Engineer: The target is an IPExxxVDY family protein from Bacteroidota: MSKIVLSLEEDYDFVLIGISCHTKDYRLCWELNKILAVDLIRAENLEISKKNIVSSFSFYEFIDDANYIEYYLISNRGNSGYLVPEQKTMDFFLMIKGNISDNHTKNCIAKINSLSLVLTSFNVNPNQLKSKQNLLF

The starting nanobody, numbered sequentially along its chain, is: QLQLVESGGGLVQAGGSMRLSCAASGSVSGRDMGWHRQAPGKQRELVAAIAFRRTYYDDSVKGRFTISRDNTKNTVYLQMNSLKVEDTAVYYCARRAFGEDEFAYWGQGTQVTVSS

Modelled complex:
């Protein structure tokens, strides 16, 4: 009835960076804003309902219209489970939509890894995730 | 709780133009949003959708309708040109349910009537 007939093709053409970081979402958000020179702002949580269980995930966004790039910081651990259960060691994902180079991506990861509160971060191929549908919004 | 409120509908002559607005209580930037319509006695159908740098249009409206958004006003628009009597319907604004391939959050609808 209301299903998108998806000439909008499920589009996983974005950069996904997993971040292992034992801190609060807002603390990581502040550090990312500084090191990446962006302005992630808290938006409404993303909610998934499965088997009558609602999981809620923190969600930050920054839309850089001038450069045609969108940034999202999303928690992997919700109140009732994981956004991407096959990546339980990642506490957060930074998603970048737009035309950025592999070198730019590598530089972003290096900057994130330089943060003292970050244990590790690395590029995750979203197309290889079983739970990739959970990354569409 | 997300609220979507459509406005801008009404009566228009065939060949005319009209712009529908959908005011959202939350952010529309970076979200998959769509316009659907339901004509009398017919099923609700997707008319247009907007995602990151991509738009979708039903074949019946391509070249005549344009979906757009204004992130500063949390508003999605449907510009409808060269209107036909067949475009008469109630038009609904909707947002994708997170983690799903379907729309789940719906407005109340606005009536568009195209007279010959």
């Amino acid at each position: 009835m209301s299903k998108i007939v998806l000439s909008l093709e499920e589009d996983y053409d974005f950069v996904l960076i997993g971040i292992s970081c034992h801190t609060k979402d807002y603390r990581l958000c502040w550090e990312l804003n500084k090191i990446l020179a962006v302005d992630l702002i808290r938006a409404e949580n993303l909610e998934i309902s499965k088997k009558n269980i609602v999981s809620s995930f923190s969600f930050y966004e920054f839309i850089d219209d001038a450069n045609y790039i969108e940034y999202y910081l999303i928690s992997n651990r919700g109140n009732s489970g994981y956004l991407v259960p096959e990546q339980k060691t990642m506490d957060f994902f930074l998603m970048i939509k737009g035309n950025i180079s592999d070198n730019h991506t590598k530089n972003c990861i290096a900057k994130i890894n330089s943060l003292s509160l970050v244990l590790t971060s690395f590029n995750v191929n979203p197309n290889q995730l079983k739970s990739k549908q959970n990354l569409l919004f | 709780q997300l609220q979507l409120v459509e406005s801008g509908g009404g009566l228009v002559q065939a060949g005319g133009s009209m712009r529908l607005s959908c005011a959202a209580s939350g952010s529309v930037s970076g979200r998959d949003m769509g316009w659907h319509r339901q004509a009398p006695g017919k099923q609700r159908e997707l008319v247009a959708a907007i995602a990151f740098r991509r738009t979708y249009y039903d074949d019946s409206v391509k070249g005549r309708f344009t979906i757009s958004r204004d992130n500063t006003k949390n508003t999605v628009y449907l510009q409808m040109n060269s209107l036909k009597v067949e475009d008469t319907a109630v038009y609904y604004c909707a947002r994708r349910a997170f983690g799903e391939d379907e729309f789940a959050y719906w407005g109340q609808g606005t009536q568009v009537t195209v007279s010959s």

Analyst: Every structure and effect on binding here is a computational judgment from a predicted interface, not a measurement.

Engineer: Is Arg96Ala with Asp101Leu, in the binder's CDR3, harmful or helpful?

Analyst: Harmful, the prediction suggests. Neither the start nor this variant docks reliably, so contacts cannot explain it. The start remains the template, our running best.

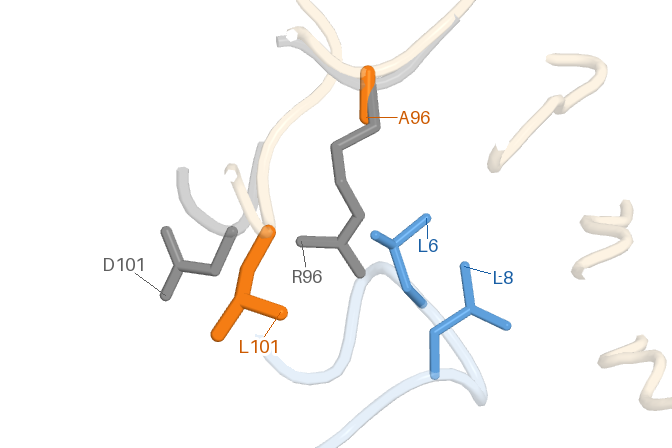
Arg96Ala and Asp101Leu are overlaid near target Leu6 and Leu8, with old side chains gray, new ones orange and target residues blue. These views use one predicted model apiece and draw its polar contacts as dashes; the text follows the consensus of the predictions, so the two can differ.

Engineer: I'm thinking about Gly30Ile in CDR1. Worth it?

Analyst: Probably not; binding is predicted to fall. Again there is no dependable pose to interpret.

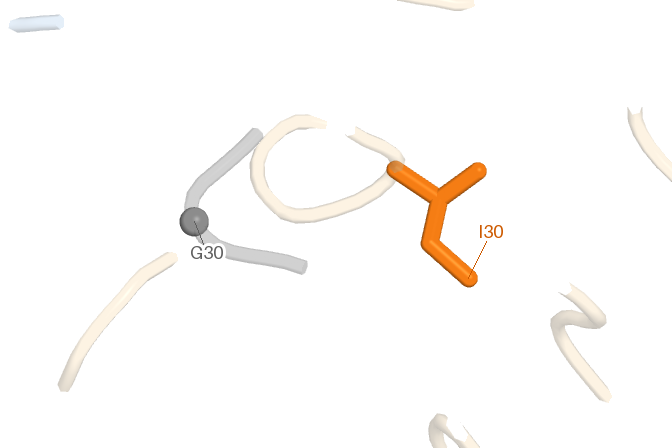
Gly30Ile is shown with no target residue close enough to draw.

Engineer: Is Ser29Gly in CDR1 with Tyr56Asn in CDR2 deleterious to binding?

Analyst: No, it is predicted to be advantageous, and becomes the template. A pose emerges, with Gly29 grazing target Glu61 and Ile63, and Asn56 grazing target Ser7 and Leu8. Smaller side chains may let the loops settle, though neither change is tested alone.

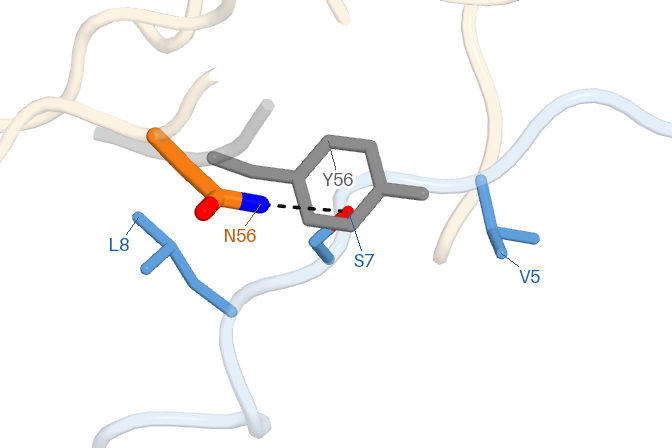
Tyr56Asn is shown with target Val5, Ser7 and Leu8.

Engineer: Say what Gly29Asn with Gly30Ile does. Gly30 lightly contacts target Ile63, Glu70, Tyr72 and Phe137.

Analyst: It greatly loosens the predicted interaction, leaving no reliable pose. This stretch of CDR1 may have little room for side chains.

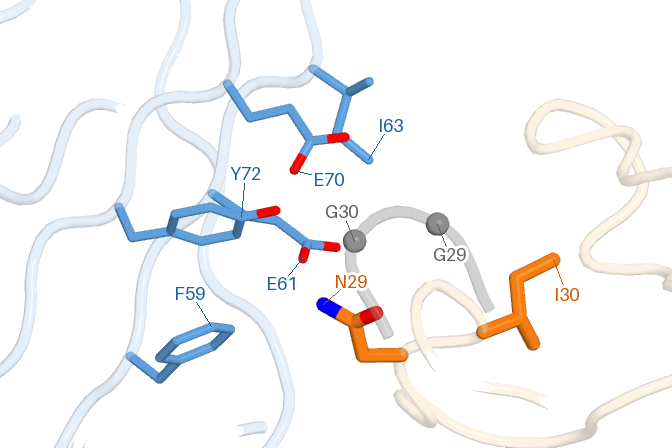
Gly29Asn and Gly30Ile are overlaid near target Glu61, Ile63, Glu70 and Tyr72.

Engineer: If the template acquires Gly29Glu and Arg96Val, which way would binding move? Arg96 rests against target Phe137.

Analyst: Sharply downward, most likely, with docking uncertain. Glu29 could repel target Glu61, while valine may be too short to replace arginine's packing.

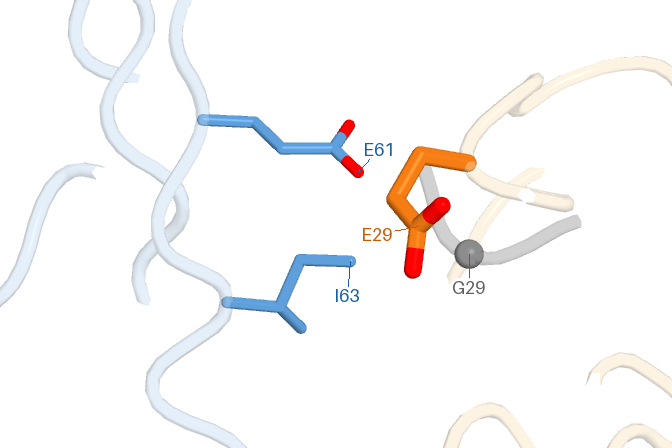
Gly29Glu is overlaid near target Glu61 and Ile63.

Engineer: Is Gly30Leu alone, beside target Ile63 and Tyr72, harmful or helpful?

Analyst: Very harmful, by prediction, and the binder has no settled placement. As with isoleucine, bulk or lost backbone freedom probably disturbs the loop.

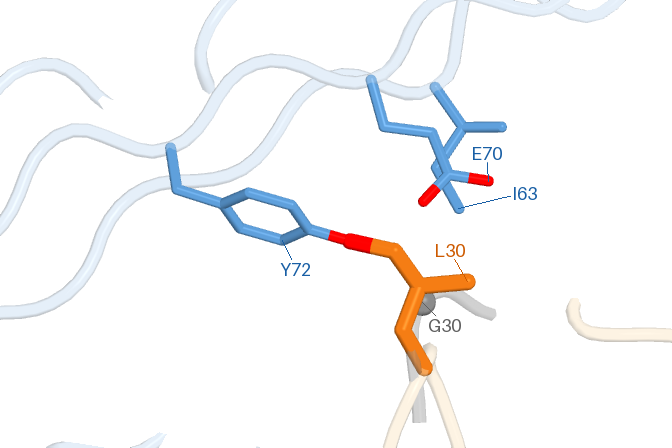
Gly30Leu is shown with target Ile63, Glu70 and Tyr72.

Engineer: Are Gly99Asp and Glu102His worth making in CDR3? Gly99 shares a backbone hydrogen bond with target Leu136; Glu102 has no steady partner.

Analyst: Probably not; binding is predicted to fall, and the pose becomes unclear. Aspartate might disrupt that backbone pairing, but histidine's share is unknown.

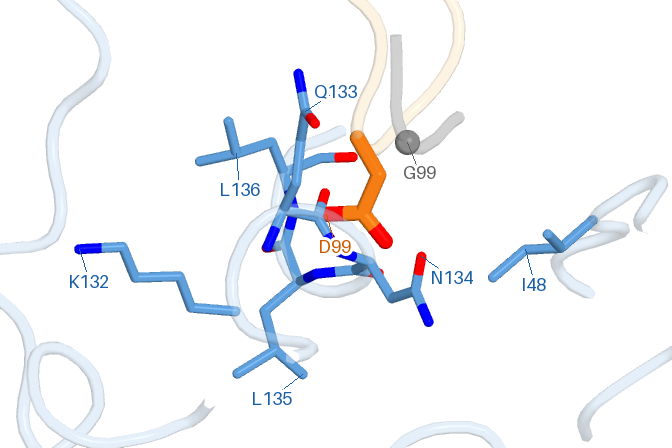
Gly99Asp is overlaid near target Gln133, Asn134 and Leu136.

Engineer: Is Arg31Asp with Arg53Phe deleterious? Arg31 lies against target Phe59 and Phe137 and salt-bridges to its Glu61; Arg53 leans on target Tyr68.

Analyst: Yes, severely so in the prediction, with no trustworthy pose. Reversing the charge beside target Glu61 plausibly turns attraction into repulsion, though Phe53 may contribute.

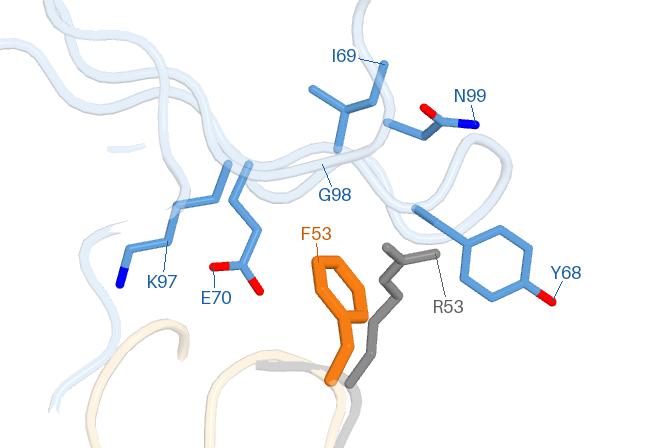
Arg53Phe is overlaid near target Tyr68, Glu70 and Lys97.

Engineer: Say what Arg96Ala does by itself, at the contact with target Phe137.

Analyst: It loosens the modelled interaction drastically, and no clear placement survives. This isolates Arg96, whose long side chain probably supplies packing that alanine cannot.

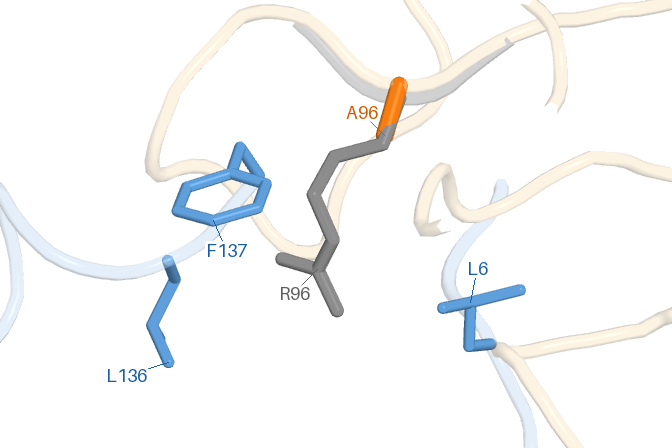
Arg96Ala is overlaid near target Leu6, Leu136 and Phe137.

Engineer: Suppose the template acquires Glu102Ile, replacing that unpartnered glutamate. Where would binding move?

Analyst: Upward, most likely, and the template keeps it. Ile102 settles against target Lys3 and Ile4, suggesting that nonpolar contact suits this N-terminal stretch. That apparently outweighs binder Arg53 leaving target Tyr68 and binder Arg54 leaving target Asp11.

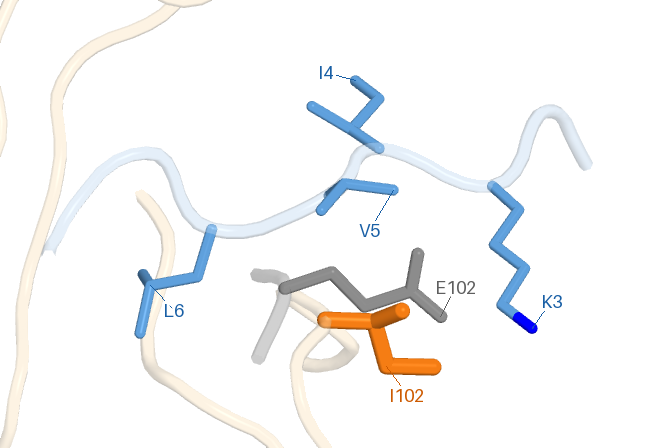
Glu102Ile is shown with target Lys3, Ile4, Val5 and Leu6.

Engineer: Is Arg31Ser with Phe98Leu harmful or helpful? Arg31 now contacts target Phe59 and Phe137; Phe98 nestles among target residues including Leu46, Ile48, Leu136 and Phe137.

Analyst: Very harmful, apparently; the prediction finds no convincing pose. Both changes shrink side chains on a largely hydrophobic surface, so either could cost packing.

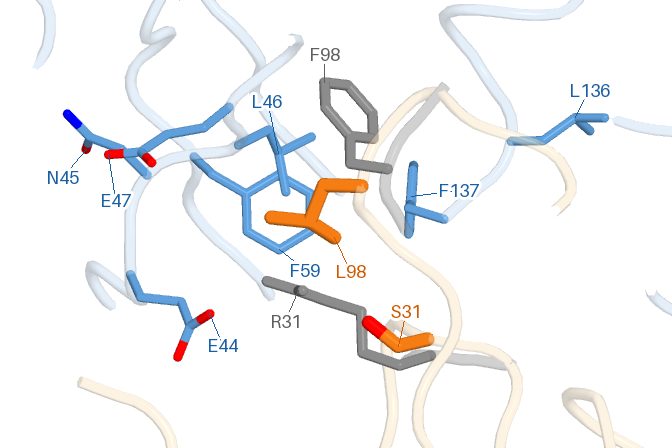
Arg31Ser and Phe98Leu are overlaid near target Leu46, Phe59, Leu136 and Phe137.

Engineer: What about Gly30Arg with Phe52Lys? Gly30 still skims target Ile63, and CDR2's Phe52 meets target Glu70, Lys97 and Gly98. Worth it?

Analyst: Probably not; a steep fall is predicted, without reliable docking. Arginine may crowd position 30, and lysine may be repelled by target Lys97.

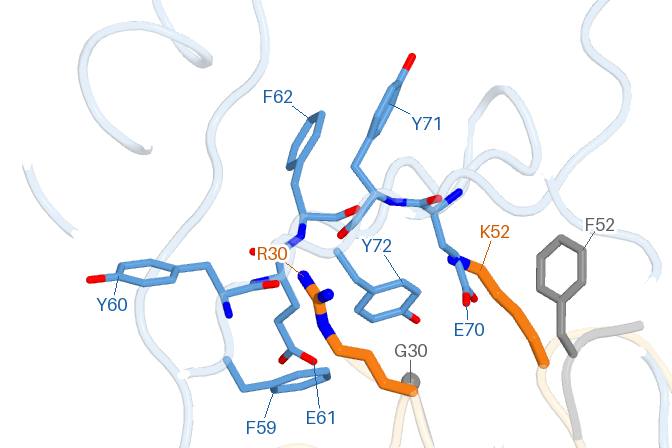
Gly30Arg and Phe52Lys are overlaid near target Glu61, Glu70 and Tyr72.

Engineer: Is Gly29Tyr with Asp32Arg deleterious? Gly29 brushes target Ile63 and Glu70, and Asp32 shares a backbone hydrogen bond with target Phe137.

Analyst: Yes, it is predicted to be. Tyr29 gains packing against target Glu61 and Ile63, but Arg32 only grazes target Leu8 and Phe137. Binder Ala49 also leaves target Leu8, and binder Asn71 loses its hydrogen bond to target Asp65. The losses seem to outweigh the gain.

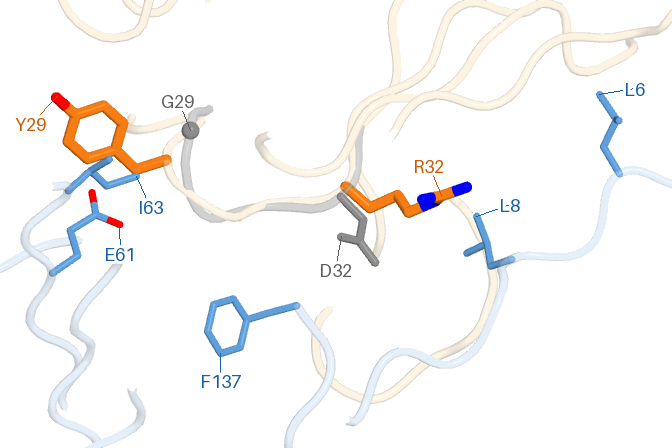
Gly29Tyr and Asp32Arg are shown with target Leu8, Glu61, Ile63 and Phe137.

Engineer: Say what Arg31Val with Ile102Trp does, where Arg31 meets the two target phenylalanines and Ile102 meets target Lys3 and Ile4.

Analyst: It loosens the computed interaction greatly, leaving placement unresolved. Valine lacks arginine's reach, and tryptophan may be too bulky; their effects cannot be separated.

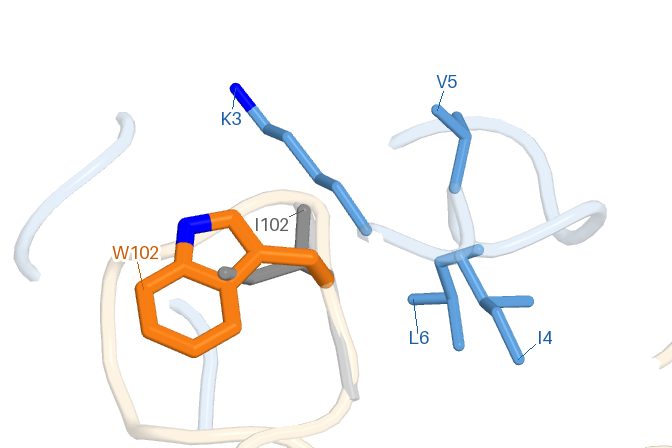
Ile102Trp is overlaid near target Lys3, Ile4, Val5 and Leu6.

Engineer: If the template takes Arg31Met and Asn56Leu, which way does binding go? Asn56 now hydrogen-bonds to target Ser7, including its backbone.

Analyst: Far downward, most likely, with no dependable pose. Leucine's side chain cannot make those bonds, and methionine keeps length but drops the charge. Either could matter.

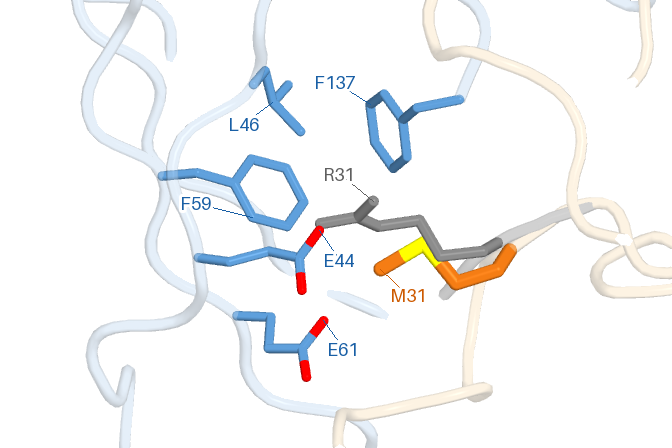
Arg31Met is overlaid near target Glu44, Phe59, Glu61 and Phe137.

Engineer: Is Phe52Met with Arg96Gly harmful or helpful? Phe52 still meets target Glu70, Lys97 and Gly98; Arg96 now spans target Leu6, Leu136 and Phe137.

Analyst: Harmful, according to the prediction, and docking turns uncertain. Losing Arg96's packing would fit the alanine result, while methionine's effect is unclear.

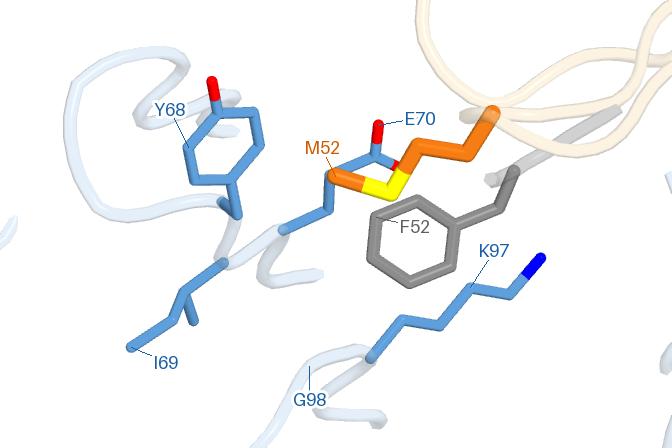
Phe52Met is overlaid near target Tyr68, Glu70, Lys97 and Gly98.

Engineer: I'm considering Ile50Phe with Asp101Leu. CDR2's Ile50 skims target Leu8; Asp101 pairs backbones with target Leu6 and sits near its Glu10. Worth it?

Analyst: Probably, yes. A large gain is predicted, and both changes join the template. The pose shifts: Leu101 pairs backbones with target Leu8 and lies against its Glu10 and Gln133, while Phe50 has no steady contact. Binder Ser27 and Arg31 gain a hydrogen bond and a salt bridge, respectively, to target Glu44, and binder Asp32 replaces Arg31 against target Phe137. Binder Ala49 leaves target Leu8, and binder Phe52 leaves target Glu70.

Relieving repulsion from target Glu10 is a plausible cause, but neither change is isolated. Asp101Leu's earlier loss came alongside Arg96Ala, which is predicted to be harmful alone.

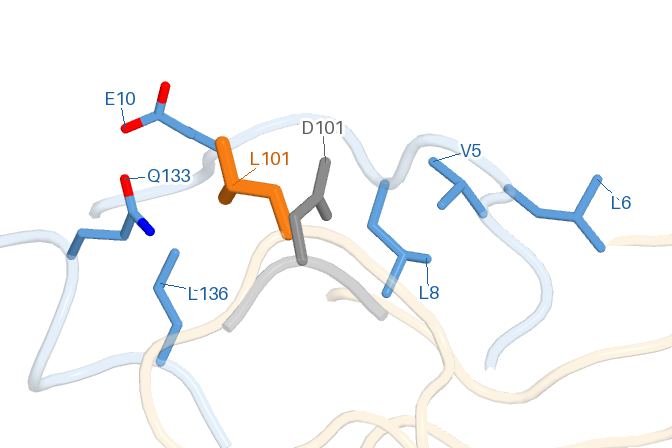
Asp101Leu is shown with target Leu6, Leu8, Glu10 and Gln133.

Engineer: Which design is best overall?

Analyst: The one carrying Ser29Gly, Ile50Phe, Tyr56Asn, Asp101Leu and Glu102Ile. It is predicted to bind far better than the start, with moderate confidence in its interface: QLQLVESGGGLVQAGGSMRLSCAASGSVGGRDMGWHRQAPGKQRELVAAFAFRRTNYDDSVKGRFTISRDNTKNTVYLQMNSLKVEDTAVYYCARRAFGELIFAYWGQGTQVTVSS

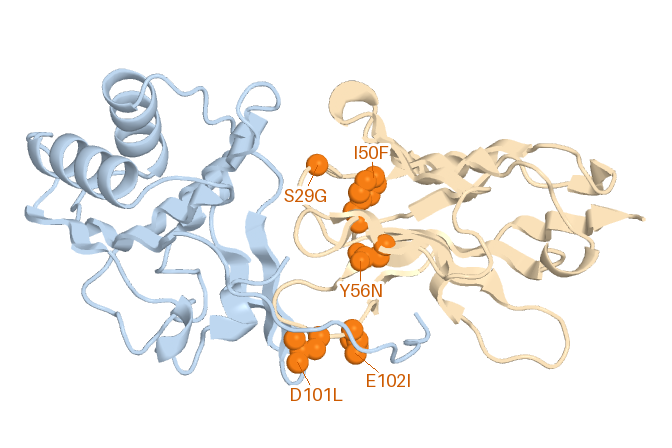
The final complex shows the target in pale blue, the binder in pale orange and the changed side chains as orange spheres.

Engineer: What does this target want from a binder?

Analyst: The predictions favor a CDR3 that packs against both ends of the target chain. That means long Arg96 against target Leu8, Leu136 and Phe137, aromatic Phe98 against target Leu46 and Phe137, and Phe103 against target Leu8. Aliphatic residues fare better than acids at binder 101 and 102, near target Glu10 and Val5. Backbone hydrogen bonds from binder Asp32, Gly99 and Leu101 secure the same ends.

They also favor arginines facing the target's acids: Arg31 with Glu44 and Glu61, Arg53 with Glu70, and Arg95 with Glu44. In the binder, keep glycine at 29, 30 and 99 and asparagine at 56, and avoid acids near target glutamates. The clearest warnings are against enlarging Gly30 or truncating Arg96; the others, including against replacing Arg31, rest on paired changes.